# Side-chain substitutions in a minibinder against an ABM domain-containing protein

The site studied here, on the ABM domain-containing protein of Mycetocola reblochoni, poses a problem of mixed chemistry. Aliphatic side chains lie near arginines, glutamates and a histidine, so a binder must cover nonpolar surface while leaving polar groups paired or solvated.

The target sequence is: MTLLSILDIRVPPERVDDLVSRYVGDGVLEASGALTADLAVDDDGSGRVVVTAVWPDRDAYAAWEESPVRTRFAHAIAAAVEGEITASGRTLELVHRS

The starting minibinder, of 94 residues, is: SRLLSREAISEFIEELEAEVGKEEAEEIVEKMKEAADRKGITSERFVDVYEKVKVLQKGKPGMLAKELKYIIEQAKKEGKSTEDAIDIFFEDFQ

A model of the two together, with the target as the first chain:
């Protein structure tokens, strides 16, 4: 069963570029093992950052979520981004993709 | 606040005890205190990073302790000390 994961992060608007730079520069999405992944920011200048990824199955997603590599990235992001961070996430069954 | 800082440190120590056992966790915590002092890493800095990692991990407990355990395990495979592993762990805190 193919999964779509959504991670919704909020940082101070002036820190969005820092967060994006860490995600891109550290190769976070490339290390994940996802089939595809995207990092997007709100186009209205808010501090909202959304990460989506497509996974071949729940085991692939779970392996990433439990990975110490993911924690190393989270650790690096936490250390680099000043100010408050909030985040939430969920998974969905991906039933159609063009 | 000061009370929240104490709670976060106690939570981390408990999480580390769950990963490696109480005796080994005590040894690791002693070495962490020594390294943090040498590197100028304050309790407030540690707590800030600890809480943000929990947020980025969607509230999952124990993730930072698991990362430290992993770094220690990799260091052992490479013939490096626990102190070397702790220095690596703390690189991002500076």
């Amino acid at each position: 069963m193919t999964l779509l994961s959504i991670l919704d992060i909020r940082v101070p608007p002036e820190r969005v570029d820092d967060l994006v730079s860490r995600y891109v520069g550290d190769g976070v999405l490339e290390a994940s093992g996802a089939l595809t992944a995207d990092l997007a920011v709100d186009d209205d200048g808010s501090g909202r950052v959304v990460v989506t990824a497509v996974w071949p199955d729940r085991d692939a997603y779970a392996a990433w979520e439990e990975s110490p590599v993911r924690t190393r990235f989270a650790h690096a992001i936490a250390a680099a981004v000043e100010g408050e961070i909030t985040a939430s996430g969920r998974t969905l069954e991906l039933v159609h993709r063009s | 606040s000061r009370l929240l800082s104490r709670e976060a440190i106690s939570e981390f120590i408990e999480e580390l005890e769950a990963e490696v056992g109480k005796e080994e966790a005590e040894e690791i915590v002693e070495k962490m205190k020594e390294a943090a002092d040498r590197k100028g890493i304050t309790s407030e800095r540690f707590v800030d990073v600890y809480e943000k990692v929990k947020v980025l991990q969607k509230g999952k407990p124990g993730m930072l302790a698991k990362e430290l355990k992993y770094i220690i395990e990799q260091a052992k495979k490479e013939g490096k000390s626990t102190e070397d592993a702790i220095d690596i762990f703390f690189e991002d805190f500076q």

All structures and binding changes come from computational modelling, with nothing measured. Each design modifies the current lead, the best so far.

## Design 1: L56N

Binder L56, in helix 3, packs against target I9, A74, I77, A78 and I85, and its backbone hydrogen-bonds to target R70. After L56N, the interface is predicted to be far less stable. No reliable binding geometry emerges, probably because a polar amide suits this aliphatic pocket poorly. Leucine stays.

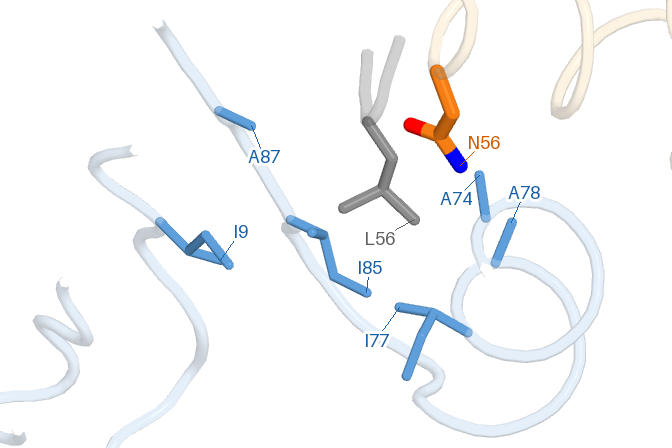
L56N, with the old side chain gray, the new one orange, and target residues including I9, I77 and I85 blue. Throughout, dashed lines are the polar contacts of just the one model drawn; only those that persist from model to model count as bonds in the text.

## Design 2: I13V and Q57N

Binder I13 has no persistent target contact, while Q57 hydrogen-bonds to target R70 and T71. The computed reading of this pair is probably a large gain in affinity. V13 also lacks contact, and N57 keeps only the R70 bond. Binder K60 loses its salt bridge to target E65. The shorter amide may fit better, but the contacts do not explain the gain, and neither substitution can be credited alone. Both are carried forward.

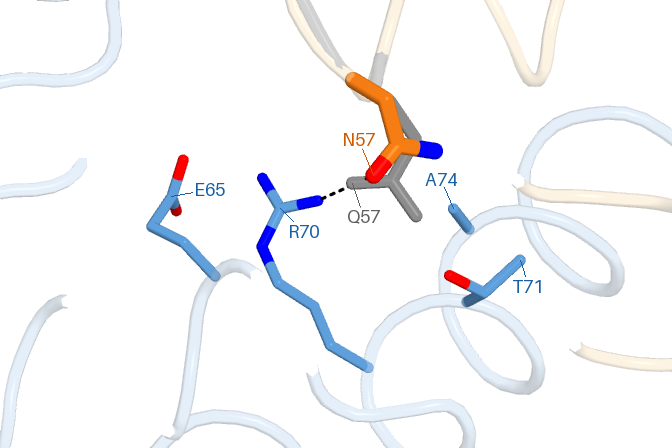
Q57N beside target R70 and T71.

## Design 3: K52Y and E67Y

Binder K52 lies against target A78 and I85 and hydrogen-bonds to the backbone of V81 and G83. Binder E67 touches target T71, pairs with R72 and hydrogen-bonds to H75. Judged against the current lead, the tyrosines confer greatly diminished predicted binding and are discarded. The binder cannot be placed with confidence. Bulky rings may disrupt either polar network, or both.

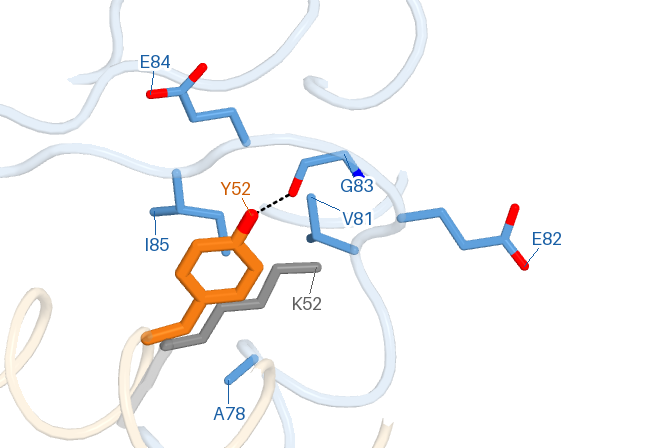
K52Y near target A78, V81, G83 and I85.

## Design 4: L56I

Isoleucine replaces the binder leucine that occupies the pocket around target I9 and I77. The call for L56I is that predicted binding is down. I56 retains target A74, I77, A78 and I85 but loses I9 and the backbone bond to R70. Branching nearer the backbone may limit its reach, and leucine is kept.

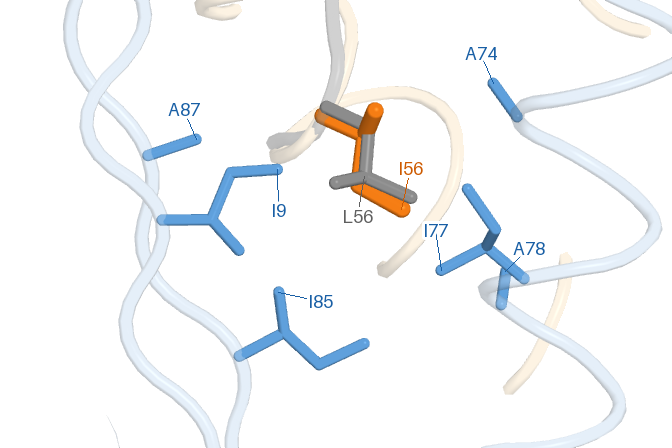
L56I among target I9, A74, I77 and I85.

## Design 5: L56Q and L64R

Binder L56 fills the aliphatic pocket, and L64, in helix 4, rests on target H75. With both substituted, the modelled interface is much less stable. No dependable pose results, and neither change is kept. Polarity at position 56 is a plausible cause, as with asparagine, although the arginine may contribute.

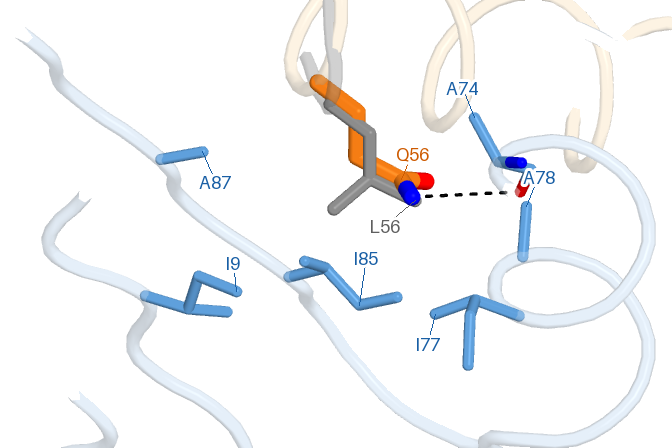
L56Q with target I9, I77, A78 and I85.

## Design 6: K58G

Binder loop residue K58 contacts target L7 and S88, hydrogen-bonds to Y61 and pairs with E65, while lying near the like-charged R70. The model points to a probable large loss in affinity for K58G. Glycine makes no lasting contact, and a renewed bridge from binder K60 to target E65 evidently cannot compensate. K58 stays, its length and charge both seemingly useful.

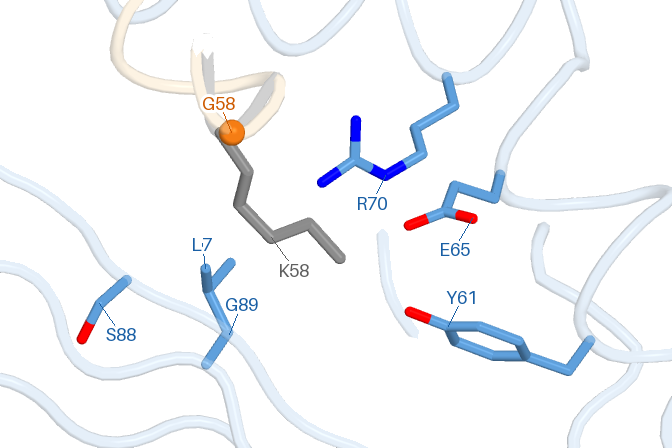
K58G near target L7, Y61, E65 and S88.

## Design 7: L64T

Threonine replaces binder L64, which leans on target H75. Relative to the current lead, L64T confers improved predicted binding. T64 only grazes target T71 and H75, but binder K60 regains target E65, binder Y70 reaches target V69, and the binder I88 backbone bonds to target R72. A smaller residue may let its neighbors settle closer. L64T is carried forward.

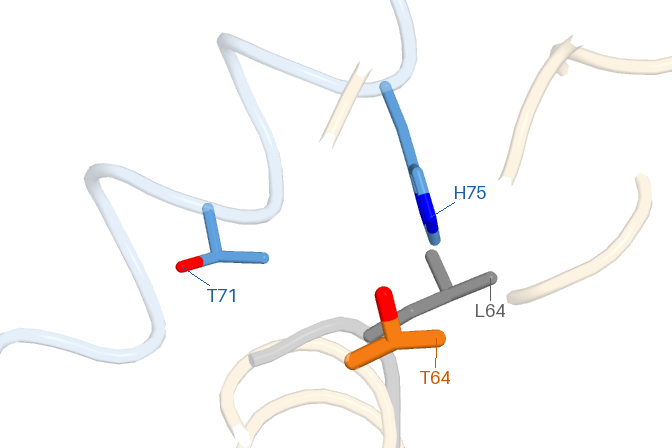
L64T beside target T71 and H75.

## Design 8: Y70Q

Binder Y70, in helix 4, covers target P68 and V69. For Y70Q, computed binding is sharply down. Glutamine touches only P68, and binder E67 loses its salt bridge to target R72. The ring probably offers this nonpolar patch a breadth that an amide lacks, and tyrosine is retained.

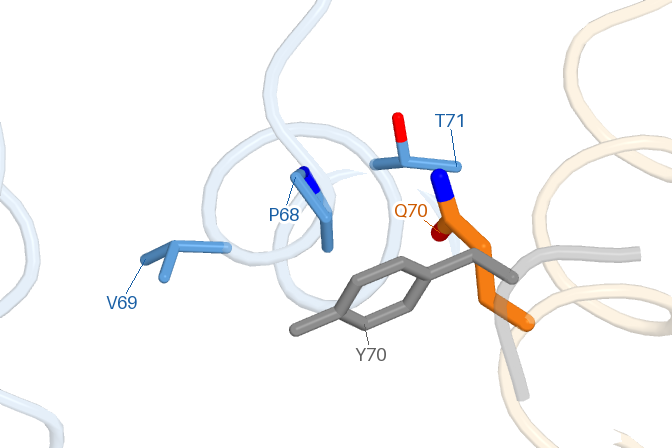
Y70Q beside target P68 and V69.

## Design 9: F89M

Binder F89, in helix 5, packs against target H75. The interface after F89M is expected to be far less stable, and the substitution is dropped. Methionine holds no steady contact, and salt bridges to target E65 and R72 disappear. A flexible chain may support the histidine less well than a flat ring.

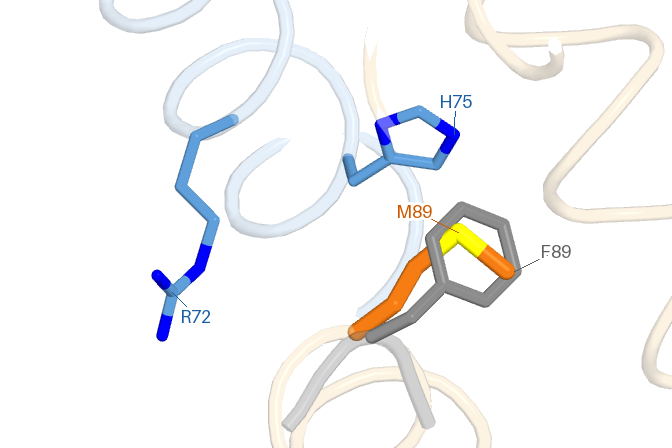
F89M with target R72 and H75.

## Design 10: F89L

Leucine now replaces the same binder ring against target H75. The prediction here is probably a large loss in affinity. No convincing bound arrangement is found, suggesting that hydrophobicity without aromatic shape is insufficient. Phenylalanine remains.

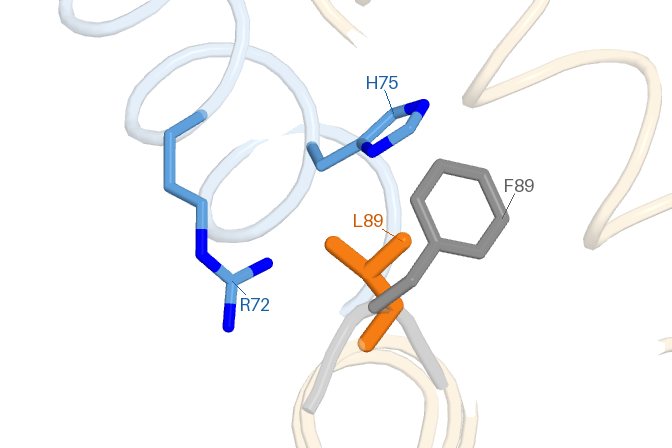
F89L laid onto the earlier design's pose, with target R72 and H75.

## Design 11: F93Q

Binder F93, in the terminal loop, also touches target H75. Compared with the current lead, F93Q confers improved modelled binding. Glutamine preserves the packing and adds a hydrogen bond to H75, plausibly satisfying a ring nitrogen as phenylalanine cannot. F93Q is carried forward.

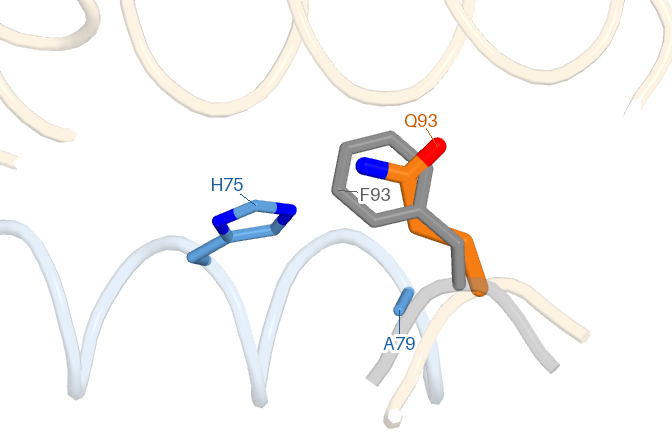
F93Q near target H75 and A79.

## Design 12: V49A and K60E

Binder V49 sits against target H75 and A79, while binder K60 pairs with target E65. The call for this pair is that predicted binding falls steeply. A49 merely brushes target H75 and A78, and E60 has no stable partner. Reduced packing and charge repulsion could each be responsible, and neither substitution is kept.

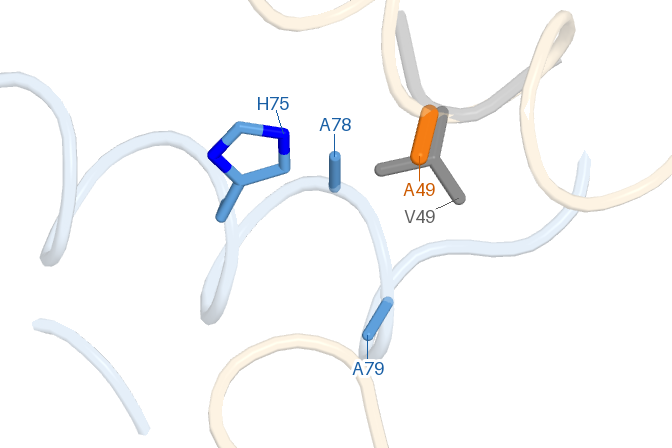
V49A near target H75, A78 and A79.

## Design 13: K60P and F89M

In the current lead, binder K60 bridges to target E65, and F89 contacts target H75 while its backbone bonds to R72. The substituted interface is predicted to be less stable. P60 touches E65 without a charge pair, and M89 touches H75 without the R72 bond. Either loss may matter, and both substitutions are dropped. The penalty is milder than for F89M alone, but the lead has since changed, so proline cannot be credited.

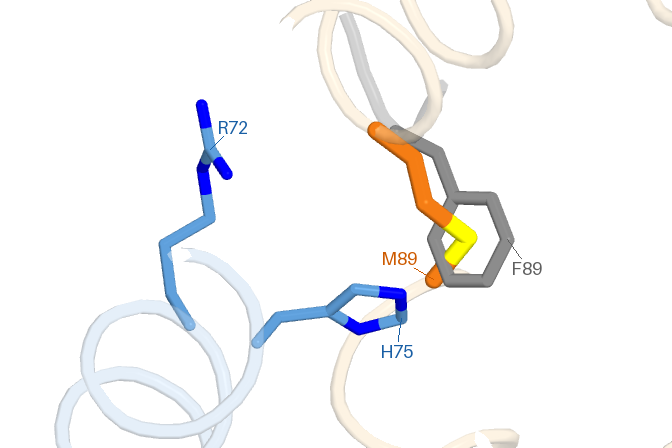
F89M beside target R72 and H75.

## Design 14: E67S

Binder E67 lies across target T71, R72 and H75, pairing with the arginine and hydrogen-bonding to the histidine. In the model, E67S reads as a probable loss in affinity. Serine keeps only T71, presumably lacking the reach and charge for the others. Glutamate stays.

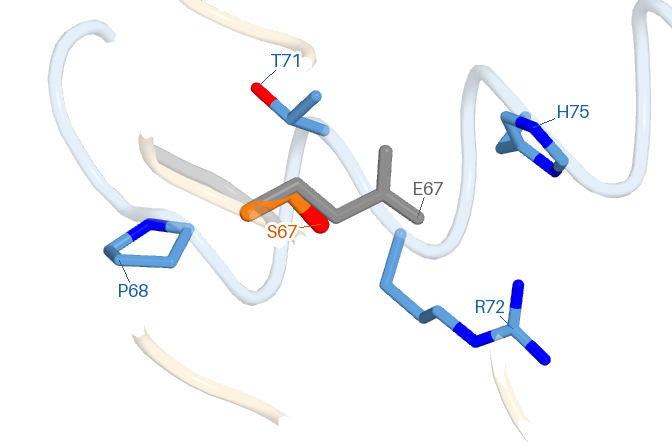
E67S with target T71, R72 and H75.

## Design 15: E67R

This substitution reverses the charge of the binder glutamate facing target R72 and H75. Against the current lead, E67R confers greatly diminished predicted binding and is rejected. The binder shifts, and R67 hydrogen-bonds to the backbone of target A31. Repulsion from target R72 could explain why arginine fares worse than serine.

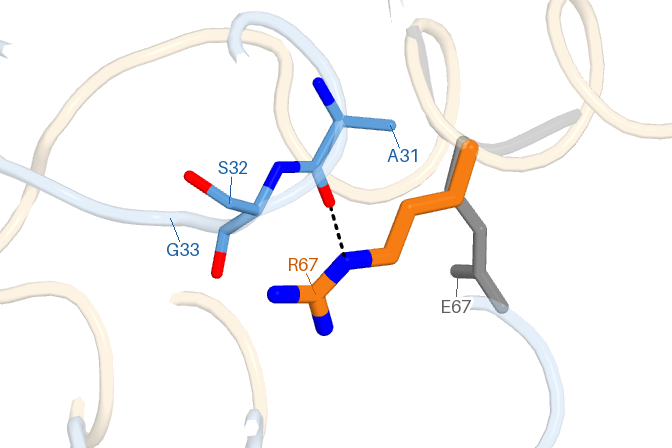
E67R near target A31, S32 and G33, with the old binder laid onto the new pose.

## Design 16: I71W

Binder I71, in helix 4, rests against target R72. For I71W, expected binding is down. Tryptophan still touches R72, but binder V49, L56 and K58 lose contact with target H75, A78 and S88, respectively. The larger ring may unsettle packing elsewhere, and isoleucine is kept.

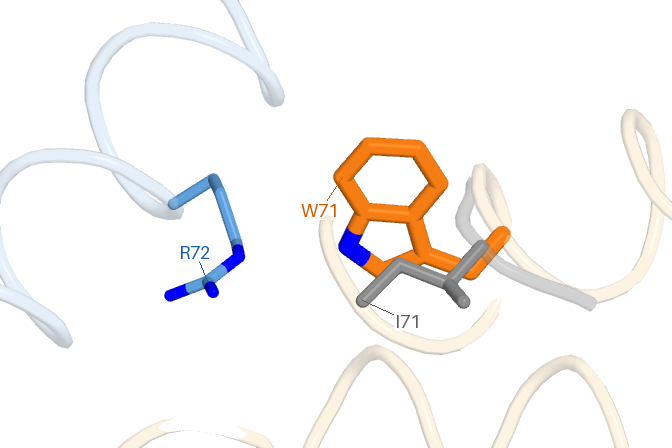
I71W beside target R72.

## I13V, Q57N, L64T and F93Q together

Design 11 is the best overall, with a confidently modelled interface and far better predicted binding than the start.

Its sequence is: SRLLSREAISEFVEELEAEVGKEEAEEIVEKMKEAADRKGITSERFVDVYEKVKVLNKGKPGMTAKELKYIIEQAKKEGKSTEDAIDIFFEDQQ

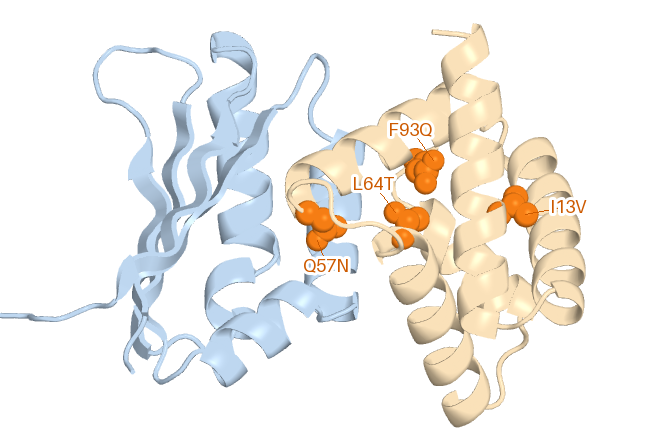
The final complex, with the target pale blue, the binder pale orange, and the I13V, Q57N, L64T and F93Q side chains as orange spheres.

The predictions favor a binder with leucine at 56 in the target's aliphatic pocket, tyrosine at 70 over target P68 and V69, and phenylalanine at 89 against target H75. Around these, they favor lysine at 58 near target E65, glutamate at 67 facing target R72, a small threonine at 64 and a hydrogen-bonding glutamine at 93. Binder V13, V49, K52, N57 and K60 are supported only by paired substitutions. The predictions disfavor polar or beta-branched residues at 56, glycine at 58, loss of the rings at 70 and 89, a short or positive side chain at 67, and tryptophan's bulk at 71.